Researcher: The target is ABI family member 3b, from Euteleostomi: EAQLQSVMKIMEEAPNARRALLENHDNLLSVADYCHSNYLQVSACCMKALEETKNFTTQSLASVAYQINSLANSMLSLLEAQTNQLRHLESSINLIVKFIIQNNKMY

The starting minibinder is: NTAEILIRLSIAVKGGFEQIREIDEIVEEVGPDNVSEESKREFIETYIKIKRDTAAIVKELEN

Predicted starting complex, target first:
Amino acid sequence: EAQLQSVMKIMEEAPNARRALLENHDNLLSVADYCHSNYLQVSACCMKALEETKNFTTQSLASVAYQINSLANSMLSLLEAQTNQLRHLESSINLIVKFIIQNNKMY
Amino acid sequence: NTAEILIRLSIAVKGGFEQIREIDEIVEEVGPDNVSEESKREFIETYIKIKRDTAAIVKELEN
Repeated sequence: EAQLQSVMKIMEEAPNARRALLENHDNLLSVADYCHSNYLQVSACCMKALEETKNFTTQSLASVAYQINSLANSMLSLLEAQTNQLRHLESSINLIVKFIIQNNKMY
Repeated sequence: NTAEILIRLSIAVKGGFEQIREIDEIVEEVGPDNVSEESKREFIETYIKIKRDTAAIVKELEN
């Protein structure tokens, strides 16, 4: 029961991490559109525009990298919890099989 | 599946950082005051493309 509650808690973490990454998608596009409109279409490209666009892109990639790590860790935790759940089921089945075999020996 | 998307996204992020470093190296070699208007436009377009390509992979997580 405690293991089941732990698995259920971990299963909630992966959707939350996925949602955070999807929210980053909207931010990536909004910042890209801003840079396109304000630095490429309306003005001569100055070094300030180049550096600002670089800084936005670097920050965006760092944010995505952190969220990839968060989601990957959540997925690994979920797999570990599911593996442990299967090991408990296997142990239970093995005990039932041993009981059946012992009962058949008494025939 | 999600693990495959994350692998592709990790590759795209690494590639993005590598392109940023390559542009930095060019700007350093040429000197910031000597970077042509055409080169600045191309570098900004590259930065924008990095963001858009990364976003496209992130979008796949919805499906």

How does it sit?

Modeller: Its two helices lie along a largely helical, nonpolar target surface, with binder D24 and R52 forming salt bridges to target K54 and D33. All structures and binding changes here are computed predictions, not observations.

Researcher: R41W+E45M+R52H would impair recognition of the target. True?

Modeller: True, predicted recognition suffers greatly. Binder R41's hydrogen bond to the target L40 backbone disappears, as does the salt bridge to target D33. None of the new side chains packs well, which probably leaves those losses uncompensated.

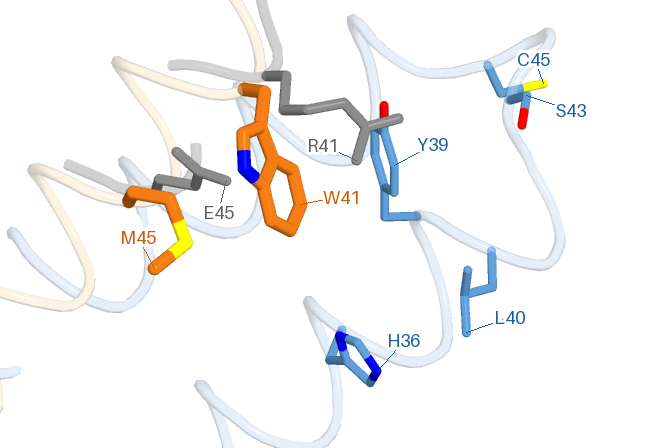
R41W and E45M near target H36, L40 and C45, with old side chains gray, new ones orange and target residues blue. Throughout, dashed lines are the polar contacts of just the one model drawn; some don't hold up in repeat predictions, and the text doesn't count them.

Researcher: Would Y47L+K51L+V58T disrupt binding?

Modeller: No, it enhances predicted binding and becomes the parent sequence. Binder L51 gives up lysine's hydrogen bond to target T57 but still lies against V31 and A32, a nonpolar patch that plausibly prefers an uncharged neighbour. Binder L47 trades target L50 for T57, while T58 retains only target H25.

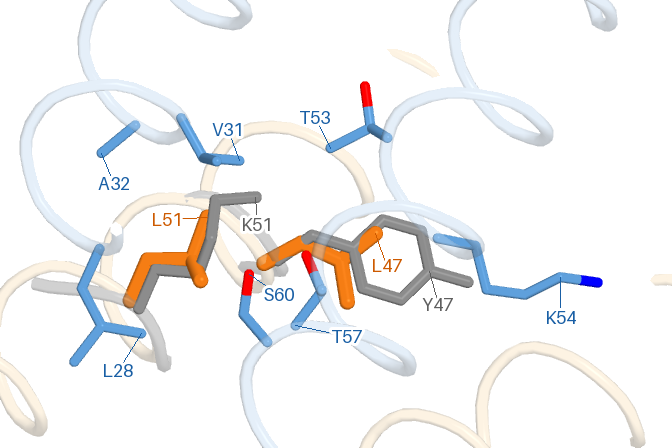
K51L and Y47L near target V31, A32, T53 and T57.

Researcher: What's the binding verdict on I48R+L51P+E62K?

Modeller: Unfavorable: much weaker predicted binding. Binder R48 loses target A32 and L40, while K62 rests against target L22. Proline at binder position 51 probably strains the helix, though its effect isn't isolated.

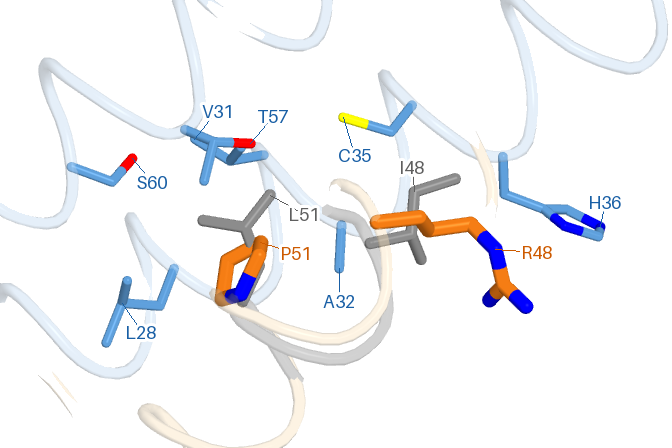
I48R and L51P near target L28, A32, C35 and H36.

Researcher: Is complex formation favored or disfavored by L9E+D24W+I44W?

Modeller: Disfavored, in the prediction. Both tryptophans find packing partners, but the salt bridge to target K54 goes, and binder E9 puts a charge beside target V64 and I68. Those costs may outweigh the new packing.

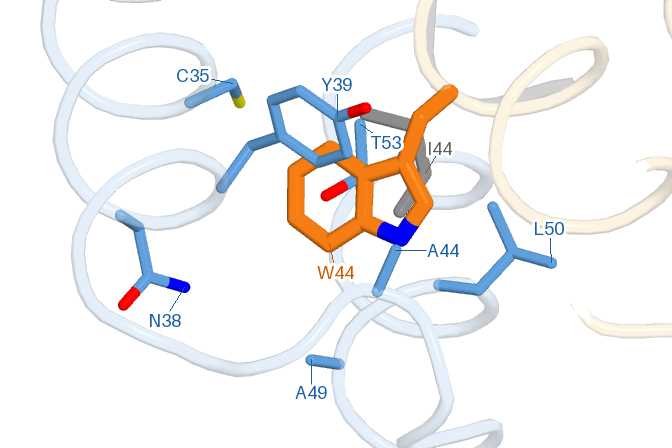
I44W near target C35, Y39, L50 and T53.

Researcher: F17T+I44L+L61Y would impair recognition. True?

Modeller: True, modelled recognition falls sharply. Binder T17 only grazes the target T58, L61 and A62 patch that phenylalanine covers, a likely cost. Binder L44 exchanges target L40 and A49 for Y39, while Y61 keeps the backbone hydrogen bond to target R18.

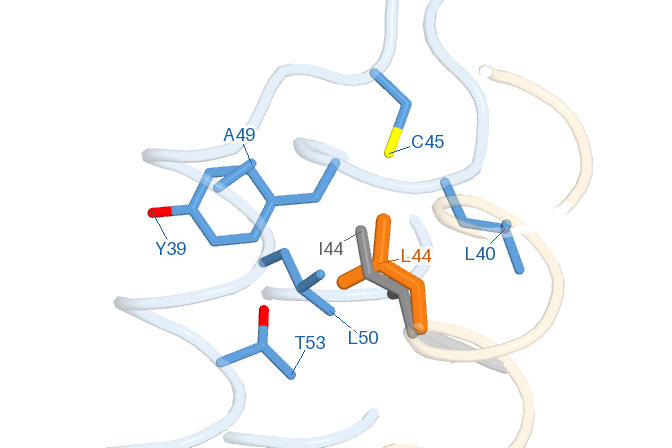
I44L near target Y39, L40, A49 and L50.

Researcher: Would I20Y+V35W+L51F disrupt binding?

Modeller: Yes, predicted binding is severely disrupted, and the variant cannot be placed reliably. In the parent sequence, binder I20 and L51 both meet target T57, and V35 meets target M47. Aromatic bulk may crowd these sites, but there are no dependable new contacts to confirm it.

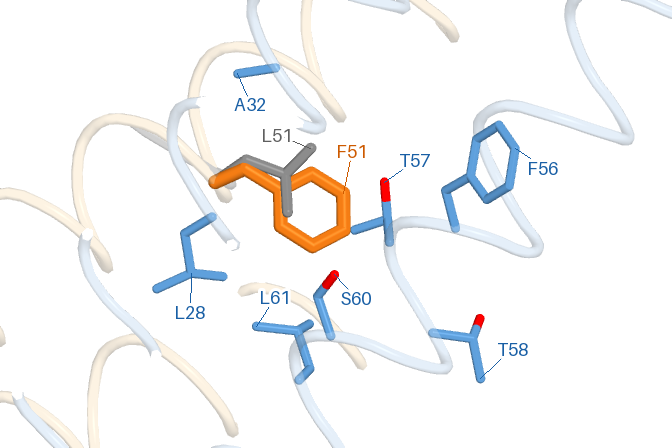
L51F, overlaid on the parent sequence's pose, near target L28, F56 and T57.

Researcher: What's the verdict on T2E+K40I+T54I?

Modeller: Unfavorable: far weaker computed binding, with no trustworthy bound arrangement. The swaps remove side chains that hydrogen-bond to target R18 and the C45 backbone, and enlarge one facing target L28 and V64. Which matters most is unclear.

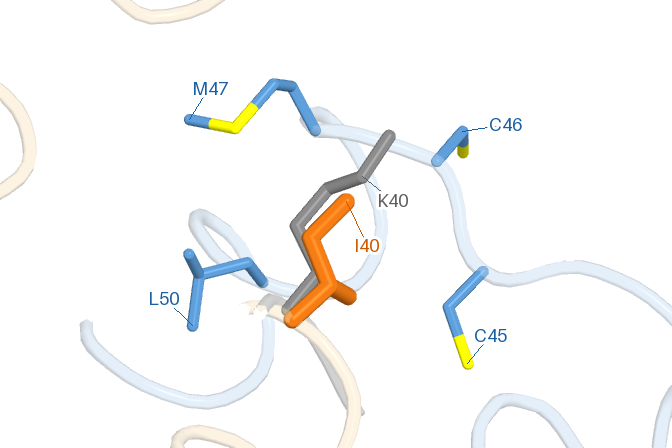
K40I, overlaid on the parent sequence's pose, near target C45, C46 and M47.

Researcher: Does F43V+L47F+L51F favor or disfavor the complex?

Modeller: It is predicted to disfavor it. Binder positions 43 and 47 keep their partners, and F51 additionally reaches target L28, F56 and S60. The contacts don't readily explain the decline.

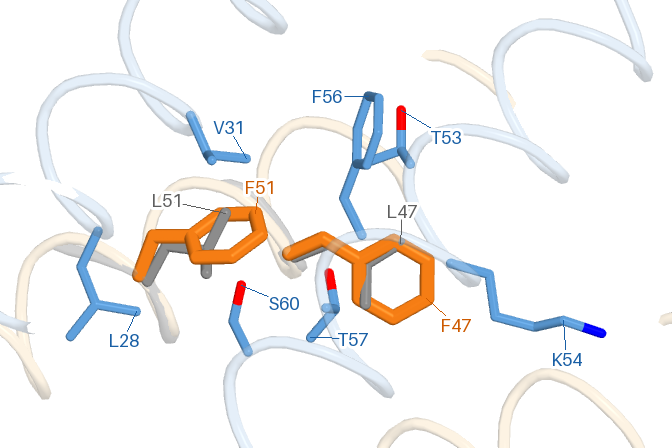
L51F and L47F near target L28, K54, F56 and T57.

Researcher: T2I+K40I+T58L would impair recognition. True?

Modeller: Not true; predicted recognition improves, and this becomes the parent sequence. Binder L58 extends from target H25 to L21 and N24. Binder I2 and I40 lose their predecessors' hydrogen bonds but stay against target M75 and C45 through M47, respectively. Nonpolar packing plausibly compensates. K40I also appears in a much poorer variant, so its companions evidently matter.

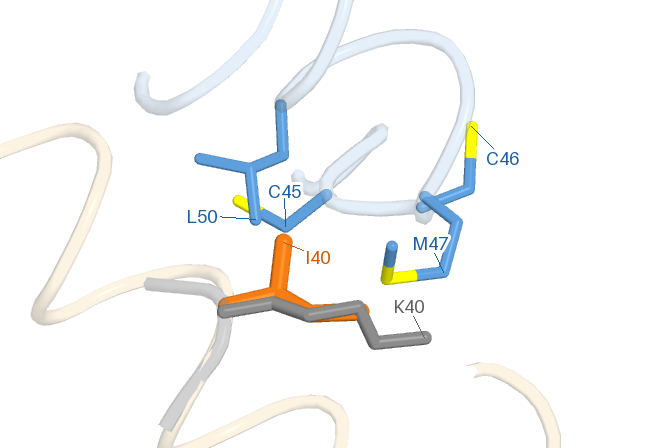
K40I near target C45, C46 and M47.

Researcher: Would D24S+R41Q+F43I disrupt binding?

Modeller: Yes, drastically in the prediction, which yields no convincing placement. Serine cannot keep the salt bridge to target K54, and glutamine may not reproduce arginine's hydrogen bonds to target L40 and S43. The ring against target L50 also goes.

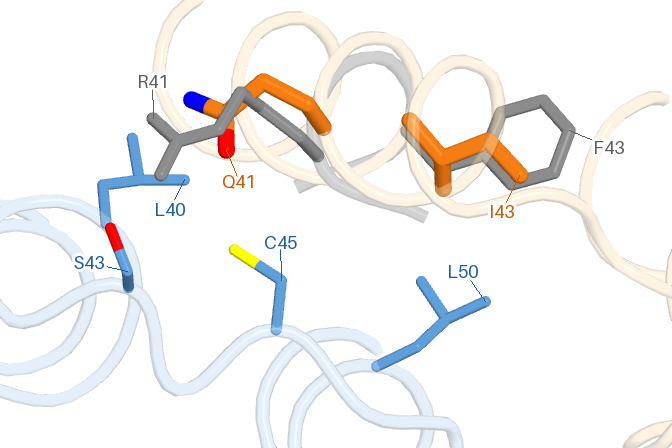
R41Q and F43I, overlaid on the parent sequence's pose, near target L40, S43 and L50.

Researcher: What's the verdict on F17W+I44S+R52I?

Modeller: Unfavorable: much weaker expected binding. Binder I44 nestles among target L40, C45, A49, L50 and T53, a site serine seems too small and polar to fill. The salt bridge to target D33 also vanishes, while binder W17 shifts from target T58 to A65.

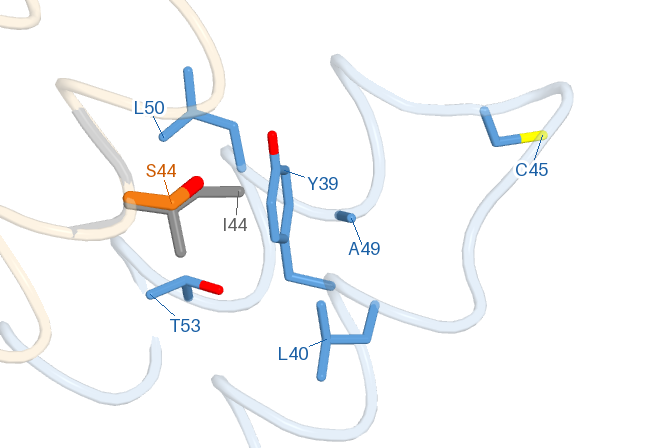
I44S near target L40, C45, L50 and T53.

Researcher: Is complex formation favored or disfavored by I23L+K59Q+L61Q?

Modeller: Disfavored, as modelled. Binder Q61 loses packing with target L21 and L22 and the backbone hydrogen bond to R18, while Q59 scarcely reaches target H25. Binder L23 settles against target L50, apparently too little to compensate.

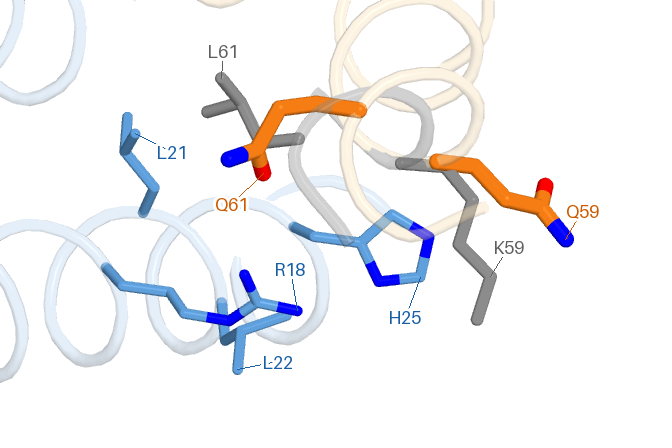
L61Q and K59Q near target R18, L21, L22 and H25.

Researcher: I23R+R41G+L61Y would impair recognition. True?

Modeller: True, computed recognition is greatly impaired. Binder G41 forfeits the hydrogen bonds to target L40 and S43 and may loosen its helix. Binder Y61 loses target L22 and the hydrogen bond to R18, and binder R23 finds no stable partner.

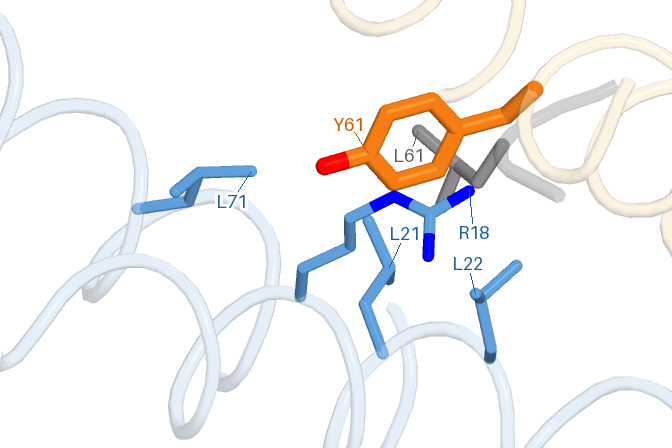
L61Y near target R18, L21 and L22.

Researcher: Would I23N+I50M+K59F disrupt binding?

Modeller: Yes, predicted binding weakens. Binder N23 gains a hydrogen bond to target K54, but M50 leaves target L61 and F59 merely brushes target H25. The lost packing may outweigh the new bond.

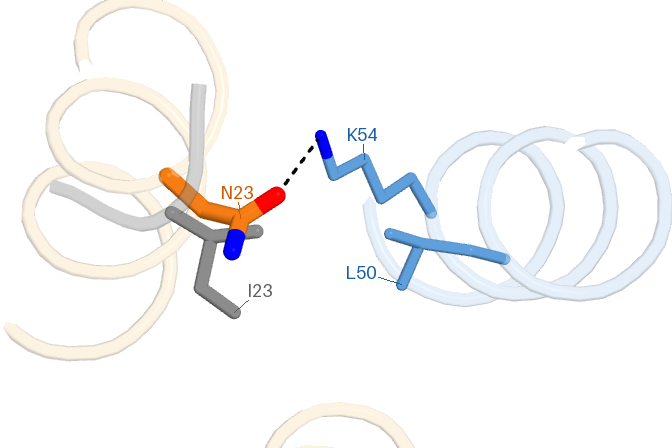
I23N near target L50 and K54.

Researcher: What's the verdict on I20V+I44A+L58T?

Modeller: Unfavorable: far weaker modelled binding. Binder V20 keeps target T57, but A44 contacts only target Y39, and T58 just skims the area around target L21 and H25. The smaller side chains probably leave both sites underfilled.

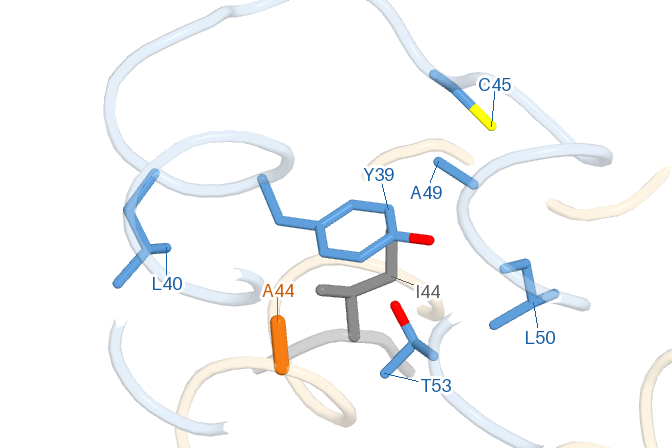
I44A near target Y39, L40, L50 and T53.

Researcher: Does L9Y+S10M+L61Q favor or disfavor the complex?

Modeller: The prediction is that it disfavors it. Binder Y9 adds target L21 and V64, and M10 lies against target I68, but Q61 has no lasting contact. Both variants containing L61Q decline, suggesting that leucine matters, although neither isolates it.

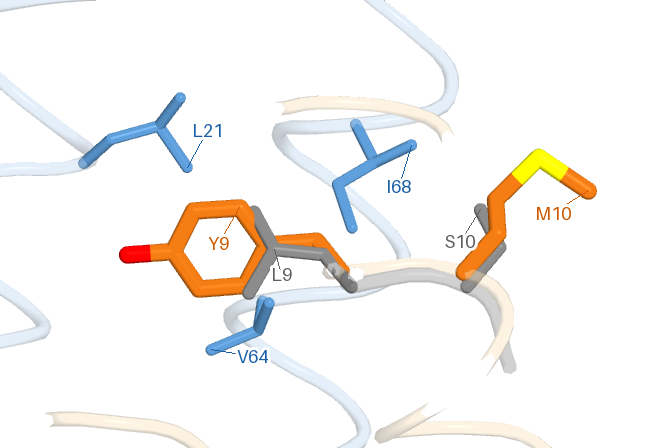
L9Y and S10M near target L21, V64 and I68.

Researcher: Which design is best overall?

Modeller: The one carrying T2I+K40I+Y47L+K51L+V58L relative to the start, with far better predicted binding: NIAEILIRLSIAVKGGFEQIREIDEIVEEVGPDNVSEESIREFIETLIKILRDTAAILKELEN

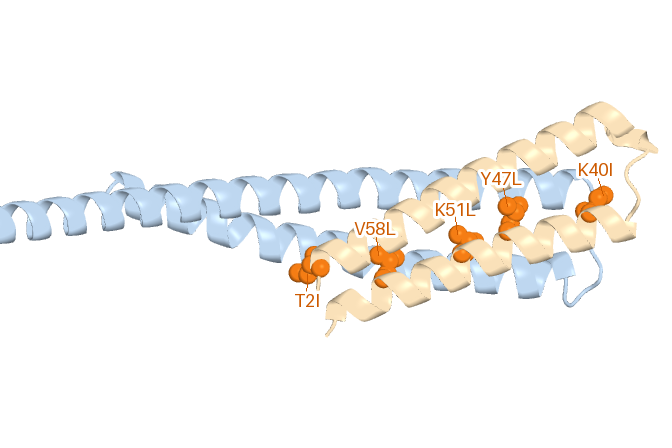
The final complex, with the target pale blue, the binder pale orange and side chains that differ from the start as orange spheres.

Researcher: What does this target want from a binder?

Modeller: The swaps come in groups, so individual preferences are inferences. The predictions favor medium-sized aliphatic side chains along the binder's second helix: isoleucine at 40 and 44 around target C45, I48 against target C35 and L40, leucine at 47 and 51 beside target T57, and leucine at 58 and 61 near target L21. On the binder's first helix, I2 and F17 cover target M75 and L61.

They also favor keeping binder D24 and R52 for their salt bridges, and R41 for its hydrogen bonds. They argue against shrinking or otherwise replacing binder I44, placing proline or phenylalanine at 51, placing glutamine or tyrosine at 61, and adding charge against nonpolar patches. Extra contacts from bulkier side chains do not guarantee better predicted binding.